The target is NADH dehydrogenase from unclassified Candidatus Aminicenantes, possibly a single domain of it.

Target sequence: MAGAEMDDLLREFSREQKDLTQILHKVQAEYGYIPAQAIRRVAEHLNTTENEVYGVLTFYKAYRLQPRGKHLVTVCQGTSCHIRGGAGVFDEMKKELGVEPGETTPDRMFSLETVNCLGCCAIGPTVVVNGTYYSHVSVEDVHSIIAEYRKRK

Starting minibinder: GKRRKLIIKHLEEYPSAVEYMLKNIFKALKGWKITKKTFKGMIKMEMQLNFGEPFSDKEAEEIIEIILKRLGISGENFEKKLNEEREKFLSQ

All structures and binding effects described here are predicted by computation, not measured.

L6->I + S16->D + L49->F in the binder, compared with the starting parent, is predicted to produce far looser binding. In the parent, binder L6 rests on target F59, and L49 lies against target T74, V128 and Y133. Binder S16 hydrogen-bonds to target T21 and the backbone of K18, using a hydroxyl donor that aspartate lacks. The variant has no reliable placement on the target, so its contacts cannot be read and no single edit can be blamed.

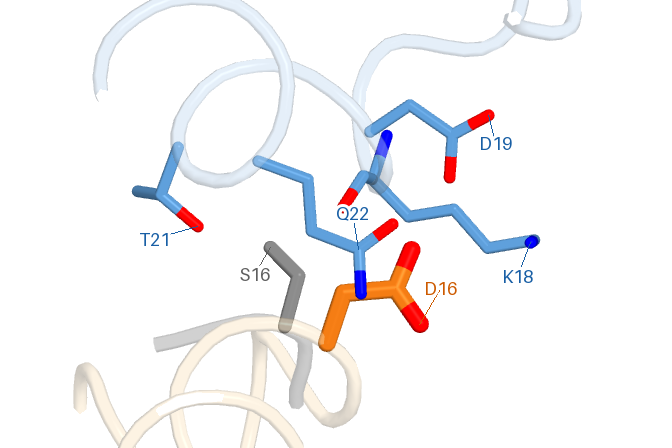
S16->D near target K18, T21 and Q22, with the old side chain in gray, the new one in orange and target residues in blue. Each close-up shows one of several predicted models, with close polar atoms joined by dashes; some don't hold up in repeat predictions, and the text doesn't count them.

Bearing Y20->K + E46->L + L49->F, the binder is expected to bind much less strongly. Parent Y20, in the second helix, leans on target H25, while E46, in the third, hydrogen-bonds to target Y133. Lysine gives up the ring, and leucine cannot form that bond. Again the complex is too uncertain to interpret. L49->F is common to both variants so far, but has not been tested alone.

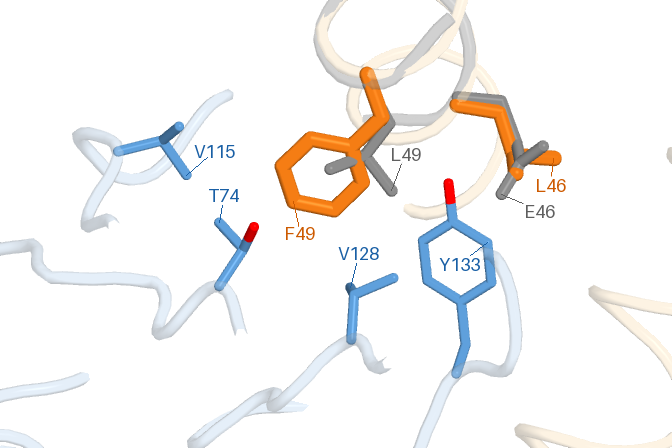
L49->F and E46->L beside target T74, V128 and Y133.

Y14->F + Y20->F + Q48->D: predicted binding deteriorates versus the parent. Binder position 14, in a loop, loses its faint touch on target Q17 and V56, while F20 keeps the contact with target H25. Binder D48 stays on target V115 and adds a salt bridge to K61, but binder A17 loses its backbone hydrogen bond to target T21. A new charge pair need not improve an interface, perhaps because both charges must shed water to form it.

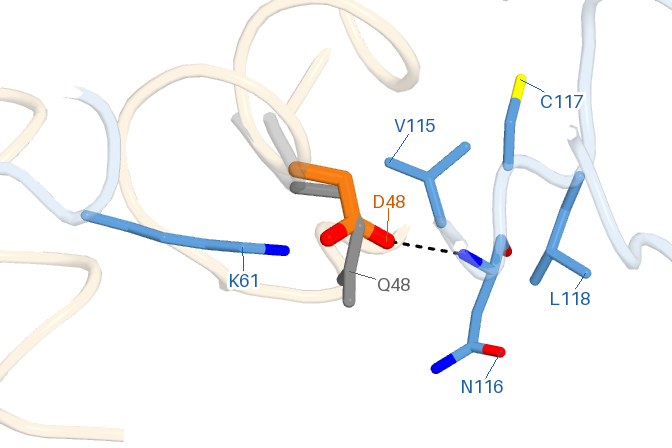
Q48->D with target K61, V115 and N116.

For L6->I + N24->M + Q48->R, the computed consequence for complex formation is a loss. Binder I6 still meets target F59, and M24 settles against target G131, which asparagine only grazed. Binder R48 trades packing on target V115 for a hydrogen bond to the N116 backbone. Elsewhere, binder R3 gains packing on target F59 and W32 leaves target H136. The lost packing may outweigh the gains.

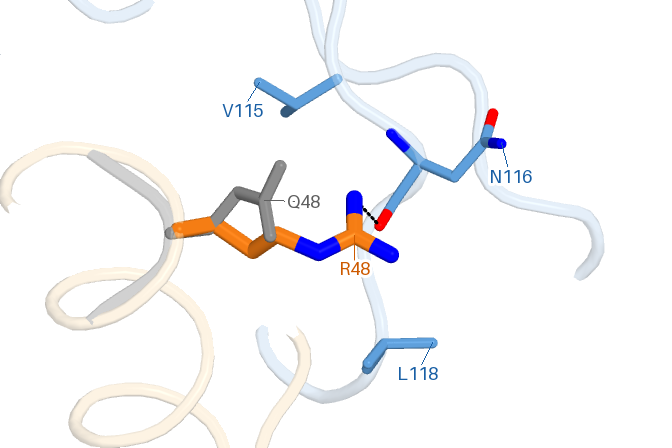
Q48->R with target V115, N116 and L118.

H10->F + Y20->E + W32->D, when placed in the parent, shifts predicted binding unfavorably. Binder F10 keeps target F59 and Y60 and reaches V56, but cannot make histidine's hydrogen bond to Y60. Binder R3 also loses its bond to the target F59 backbone, though E20 remains on target H25. Binder W32 covered target A122, I123 and H136, whereas the small, charged aspartate hardly reaches the latter two. Both the missing bonds and the uncovered patch are plausible costs.

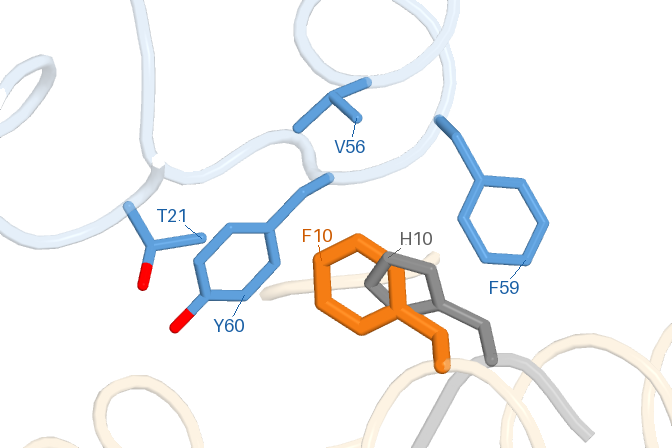
H10->F among target T21, V56, F59 and Y60.

S16->V + E46->V + G52->H produces far looser modelled binding than the parent. The valines remove the groups that let binder S16 bond to target K18 and T21, and binder E46 to target Y133. Histidine adds bulk to a binder loop where glycine only brushed target K61. No dependable bound arrangement emerges, so these remain possible causes.

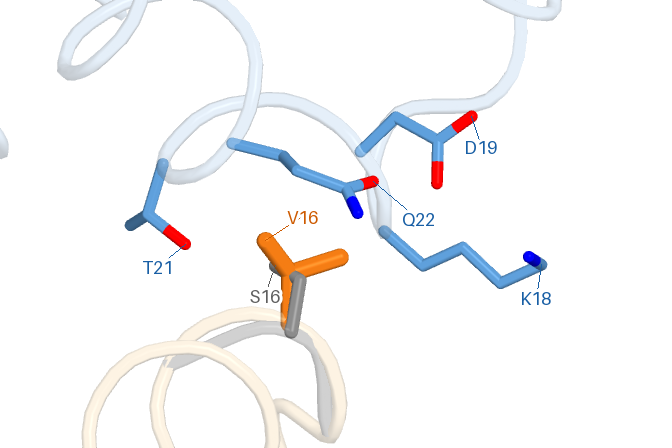
S16->V near target K18, T21 and Q22, with the variant superimposed on the parent's pose.

With L29->Y + W32->L + Q48->M, the binder is predicted to bind with about the same strength. Binder Y29 makes fuller contact with target I123 than leucine did, while L32 keeps I123 but gives up A122 and H136. Binder M48 holds target V115 as glutamine did, and N24 gains contact with target Y133. Gains and losses may cancel, and tryptophan at 32 appears replaceable in this combination. The parent stays unchanged.

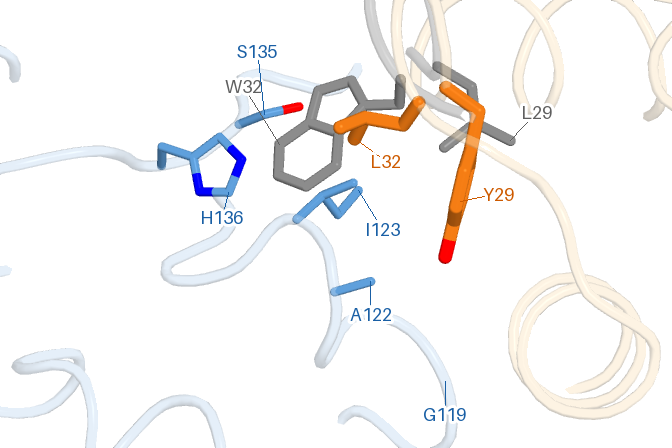
W32->L and L29->Y around target A122, I123 and H136.

K23->E + E46->I + L49->M: computed binding improves over the parent. Binder position 23 has no lasting target contact before or after. Binder I46 packs against target Y133 without the old hydrogen bond, and M49 keeps leucine's partners, target T74, V128 and Y133. A nonpolar neighbor and a flexible methionine may fit this largely hydrophobic sheet surface better, though neither is tested alone.

Elsewhere, binder N24 meets target Y133, the backbone of binder A28 bonds to target S135, and binder K37 reaches target A122. Binder W32 releases target A122 and I123, and binder A17 loses its bond to target T21. This variant becomes the parent, carrying all three edits forward.

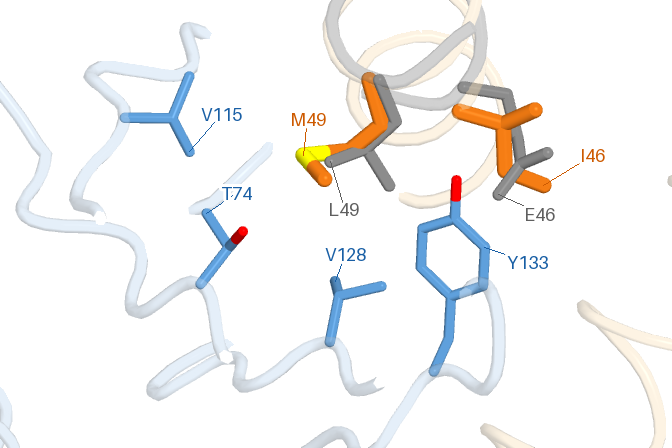
L49->M and E46->I against target T74, V128 and Y133.

E19->R + L29->Y + T38->L brings a large predicted loss in complex formation. All three binder positions are peripheral in the parent: E19 skims target Q22, L29 lies near I123, S135 and H136, and T38 near A122 and I123. The variant cannot be placed reliably, and these light contacts do not explain why. L29->Y was tolerated earlier, with a different parent and different companion edits.

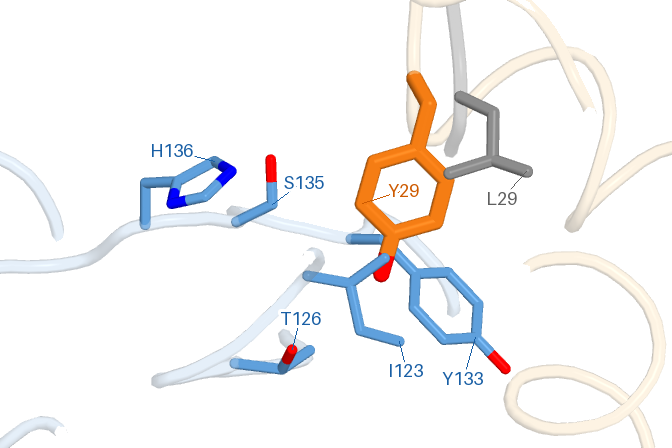
L29->Y near target I123, S135 and H136.

I7->L + Y20->R + L29->V, introduced into the parent, shifts expected binding very unfavorably. Binder I7 sits on target F59 and Y20 on target H25, while L29 is at the margin. Leucine changes the branching at 7, arginine replaces a ring with a long cation, and valine shortens 29. With no trustworthy model of the complex, their effects cannot be separated.

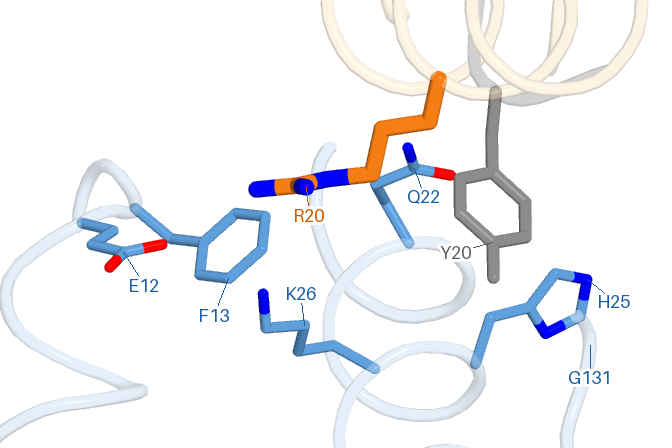
Y20->R near target Q22, H25 and K26.

R3->V + E19->K + N24->D, compared with the parent, gives much looser predicted binding. Binder V3 loses arginine's hydrogen bond to the target F59 backbone, and K19 drifts clear of target Q22. Binder D24 stays on target Y133 but loses the bond to the G131 backbone, plausibly because aspartate lacks asparagine's donor group. Binder M45 also leaves target C76. A new bond from binder Q48 to the target N116 backbone apparently does not compensate.

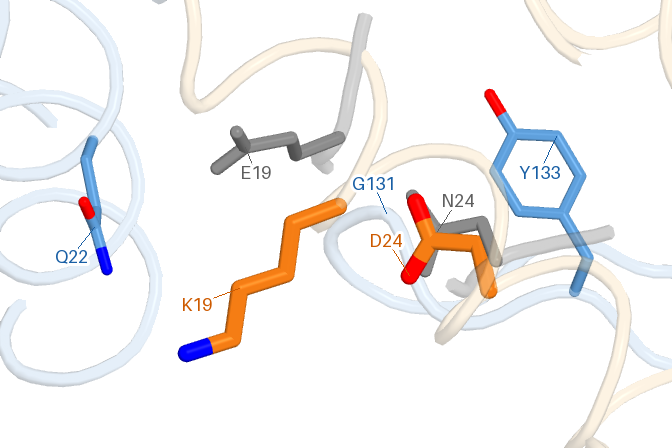
N24->D and E19->K with target Q22, G131 and Y133.

Carrying K37->R + N50->D + P54->V, the binder has essentially unchanged modelled affinity. Binder R37 stays on target A122 and adds a hydrogen bond to the C121 backbone, as binder Q48 does to that of target N116. Binder V54, like proline, makes no sustained contact. Binder D50 keeps target Y60, adds packing on A62, and preserves the backbone-to-backbone bonds with K61 and A62. Those bonds need no amide side chain, which may explain the tolerance. The edits are not kept.

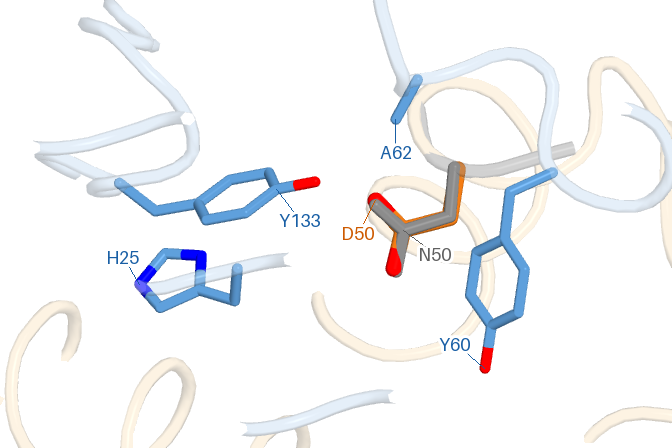
N50->D beside target H25, Y60 and A62.

N24->H + M49->Q + N50->W: predicted binding deteriorates sharply versus the parent. Binder H24 retains asparagine's contacts with target G131 and Y133. Binder W50 keeps its backbone bonds and additionally reaches target H25, while Q49 remains on target V128 and Y133 but loses T74. So little is lost that the contacts hardly explain the size of the drop. Burying a polar amide at 49, or crowding at 50, could contribute.

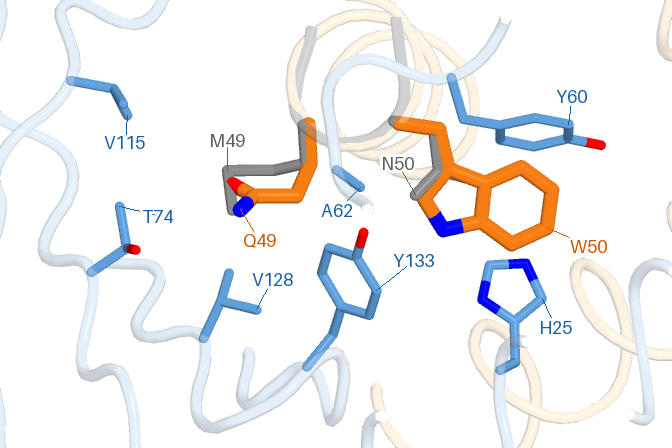
N50->W and M49->Q with target H25, Y60, T74, V128 and Y133.

For L6->W + E19->D + K44->R, the expected consequence for complex formation is a large loss. Parent L6 rests on target F59, K44 lies against target G119, and E19 only grazes target Q22. Tryptophan demands much more room than leucine, while the other two edits conserve charge. Crowding near F59 is conceivable, but the predicted complex is too uncertain to show it.

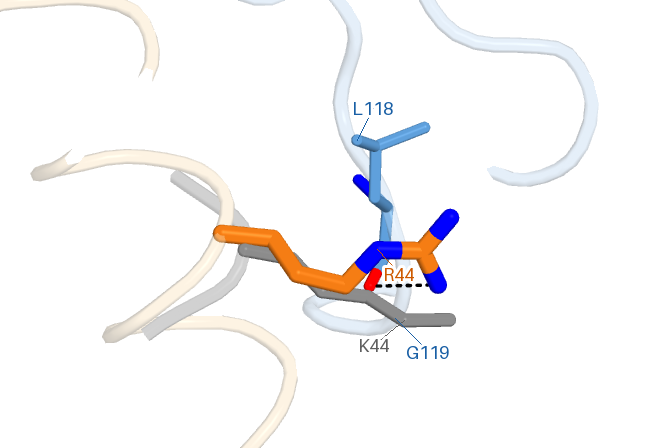
K44->R next to target L118 and G119.

W32->E + M45->F + I46->E, when placed in the parent, shifts computed binding very unfavorably. Binder E32 hydrogen-bonds to target H136 and touches I123. Binder F45 keeps target C76, C117 and Y133, loses T126, and spreads onto V115, C120 and V128. Binder E46 regains its hydrogen bond to target Y133 but no longer packs there. Meanwhile, binder M49 loses target Y133 and binder K37 loses target A122. The rigid ring may displace its neighbors, or the added charges may be costly to bury.

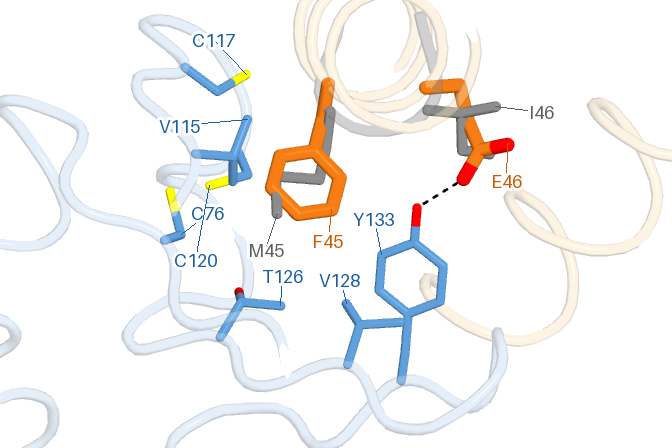
M45->F and I46->E among target C76, C117, V128 and Y133.

Y14->F + A17->E + M49->Y, compared with the parent, produces tighter predicted binding. Binder F14 adds target K18 to its contact with T21. Where alanine scarcely reached the target, binder E17 hydrogen-bonds to T21, H25 and Y60 and packs against the two rings. Binder Y49 keeps target T74, V128 and Y133 and extends to A62. Binder Y20 gains target Q22, while S16 loses its bond to target T21.

The polar network at 17 is an attractive explanation, but no edit is isolated, and Y14->F earlier appeared in a losing variant. Tyrosine's fit at 49 also argues against blaming ring size alone for the losses with phenylalanine. All three edits are kept.

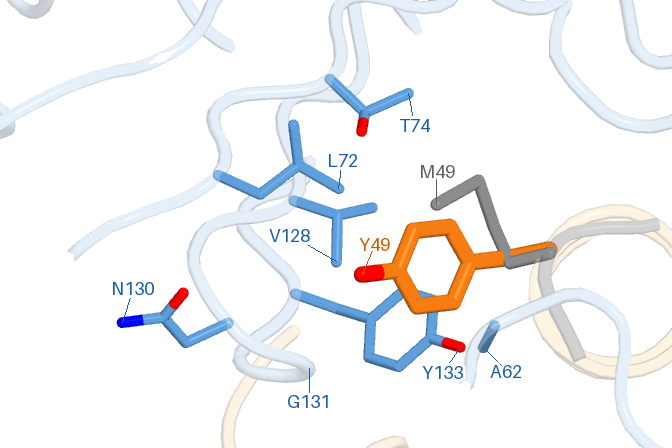
M49->Y with target A62, T74, V128 and Y133.

This variant is the best overall and is predicted to bind far better than the start, with a confidently modelled interface. It carries Y14->F + A17->E + K23->E + E46->I + L49->Y.

Final sequence: GKRRKLIIKHLEEFPSEVEYMLENIFKALKGWKITKKTFKGMIKMIMQYNFGEPFSDKEAEEIIEIILKRLGISGENFEKKLNEEREKFLSQ

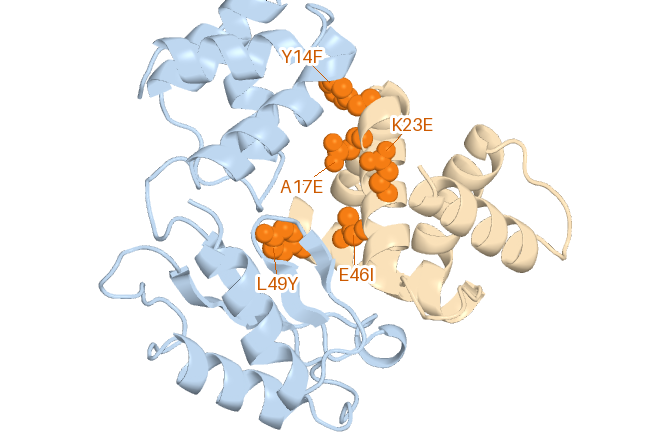
The final complex, with the target in pale blue, the binder in pale orange and side chains that differ from the start as orange spheres.

The predictions favor a binder that covers two hydrophobic patches and satisfies the polar groups nearby. Around target F59 and Y60, that means aliphatic side chains at binder 6 and 7, an aromatic at 51, and hydrogen-bonding R3 and H10. Binder 50 pairs its backbone with target K61 and A62, and accepts asparagine or aspartate. Along the target helix from K18 to H25, the favored set is binder F14, a small hydroxyl at 16, glutamate at 17 and tyrosine at 20. Around target Y133, it is methionine at binder 42 and 45, isoleucine at 46, and tyrosine or methionine at 49, with N24 and A28 alongside.

Because edits came in groups, the cautions are tentative. The predictions disfavor removing hydrogen-bonding groups at binder 3, 10 and 16, and replacing Y20. They also count against acids at 24 and 32, either charge at 48, glutamine or phenylalanine at 49, and bulky rings at 6, 45 and 50.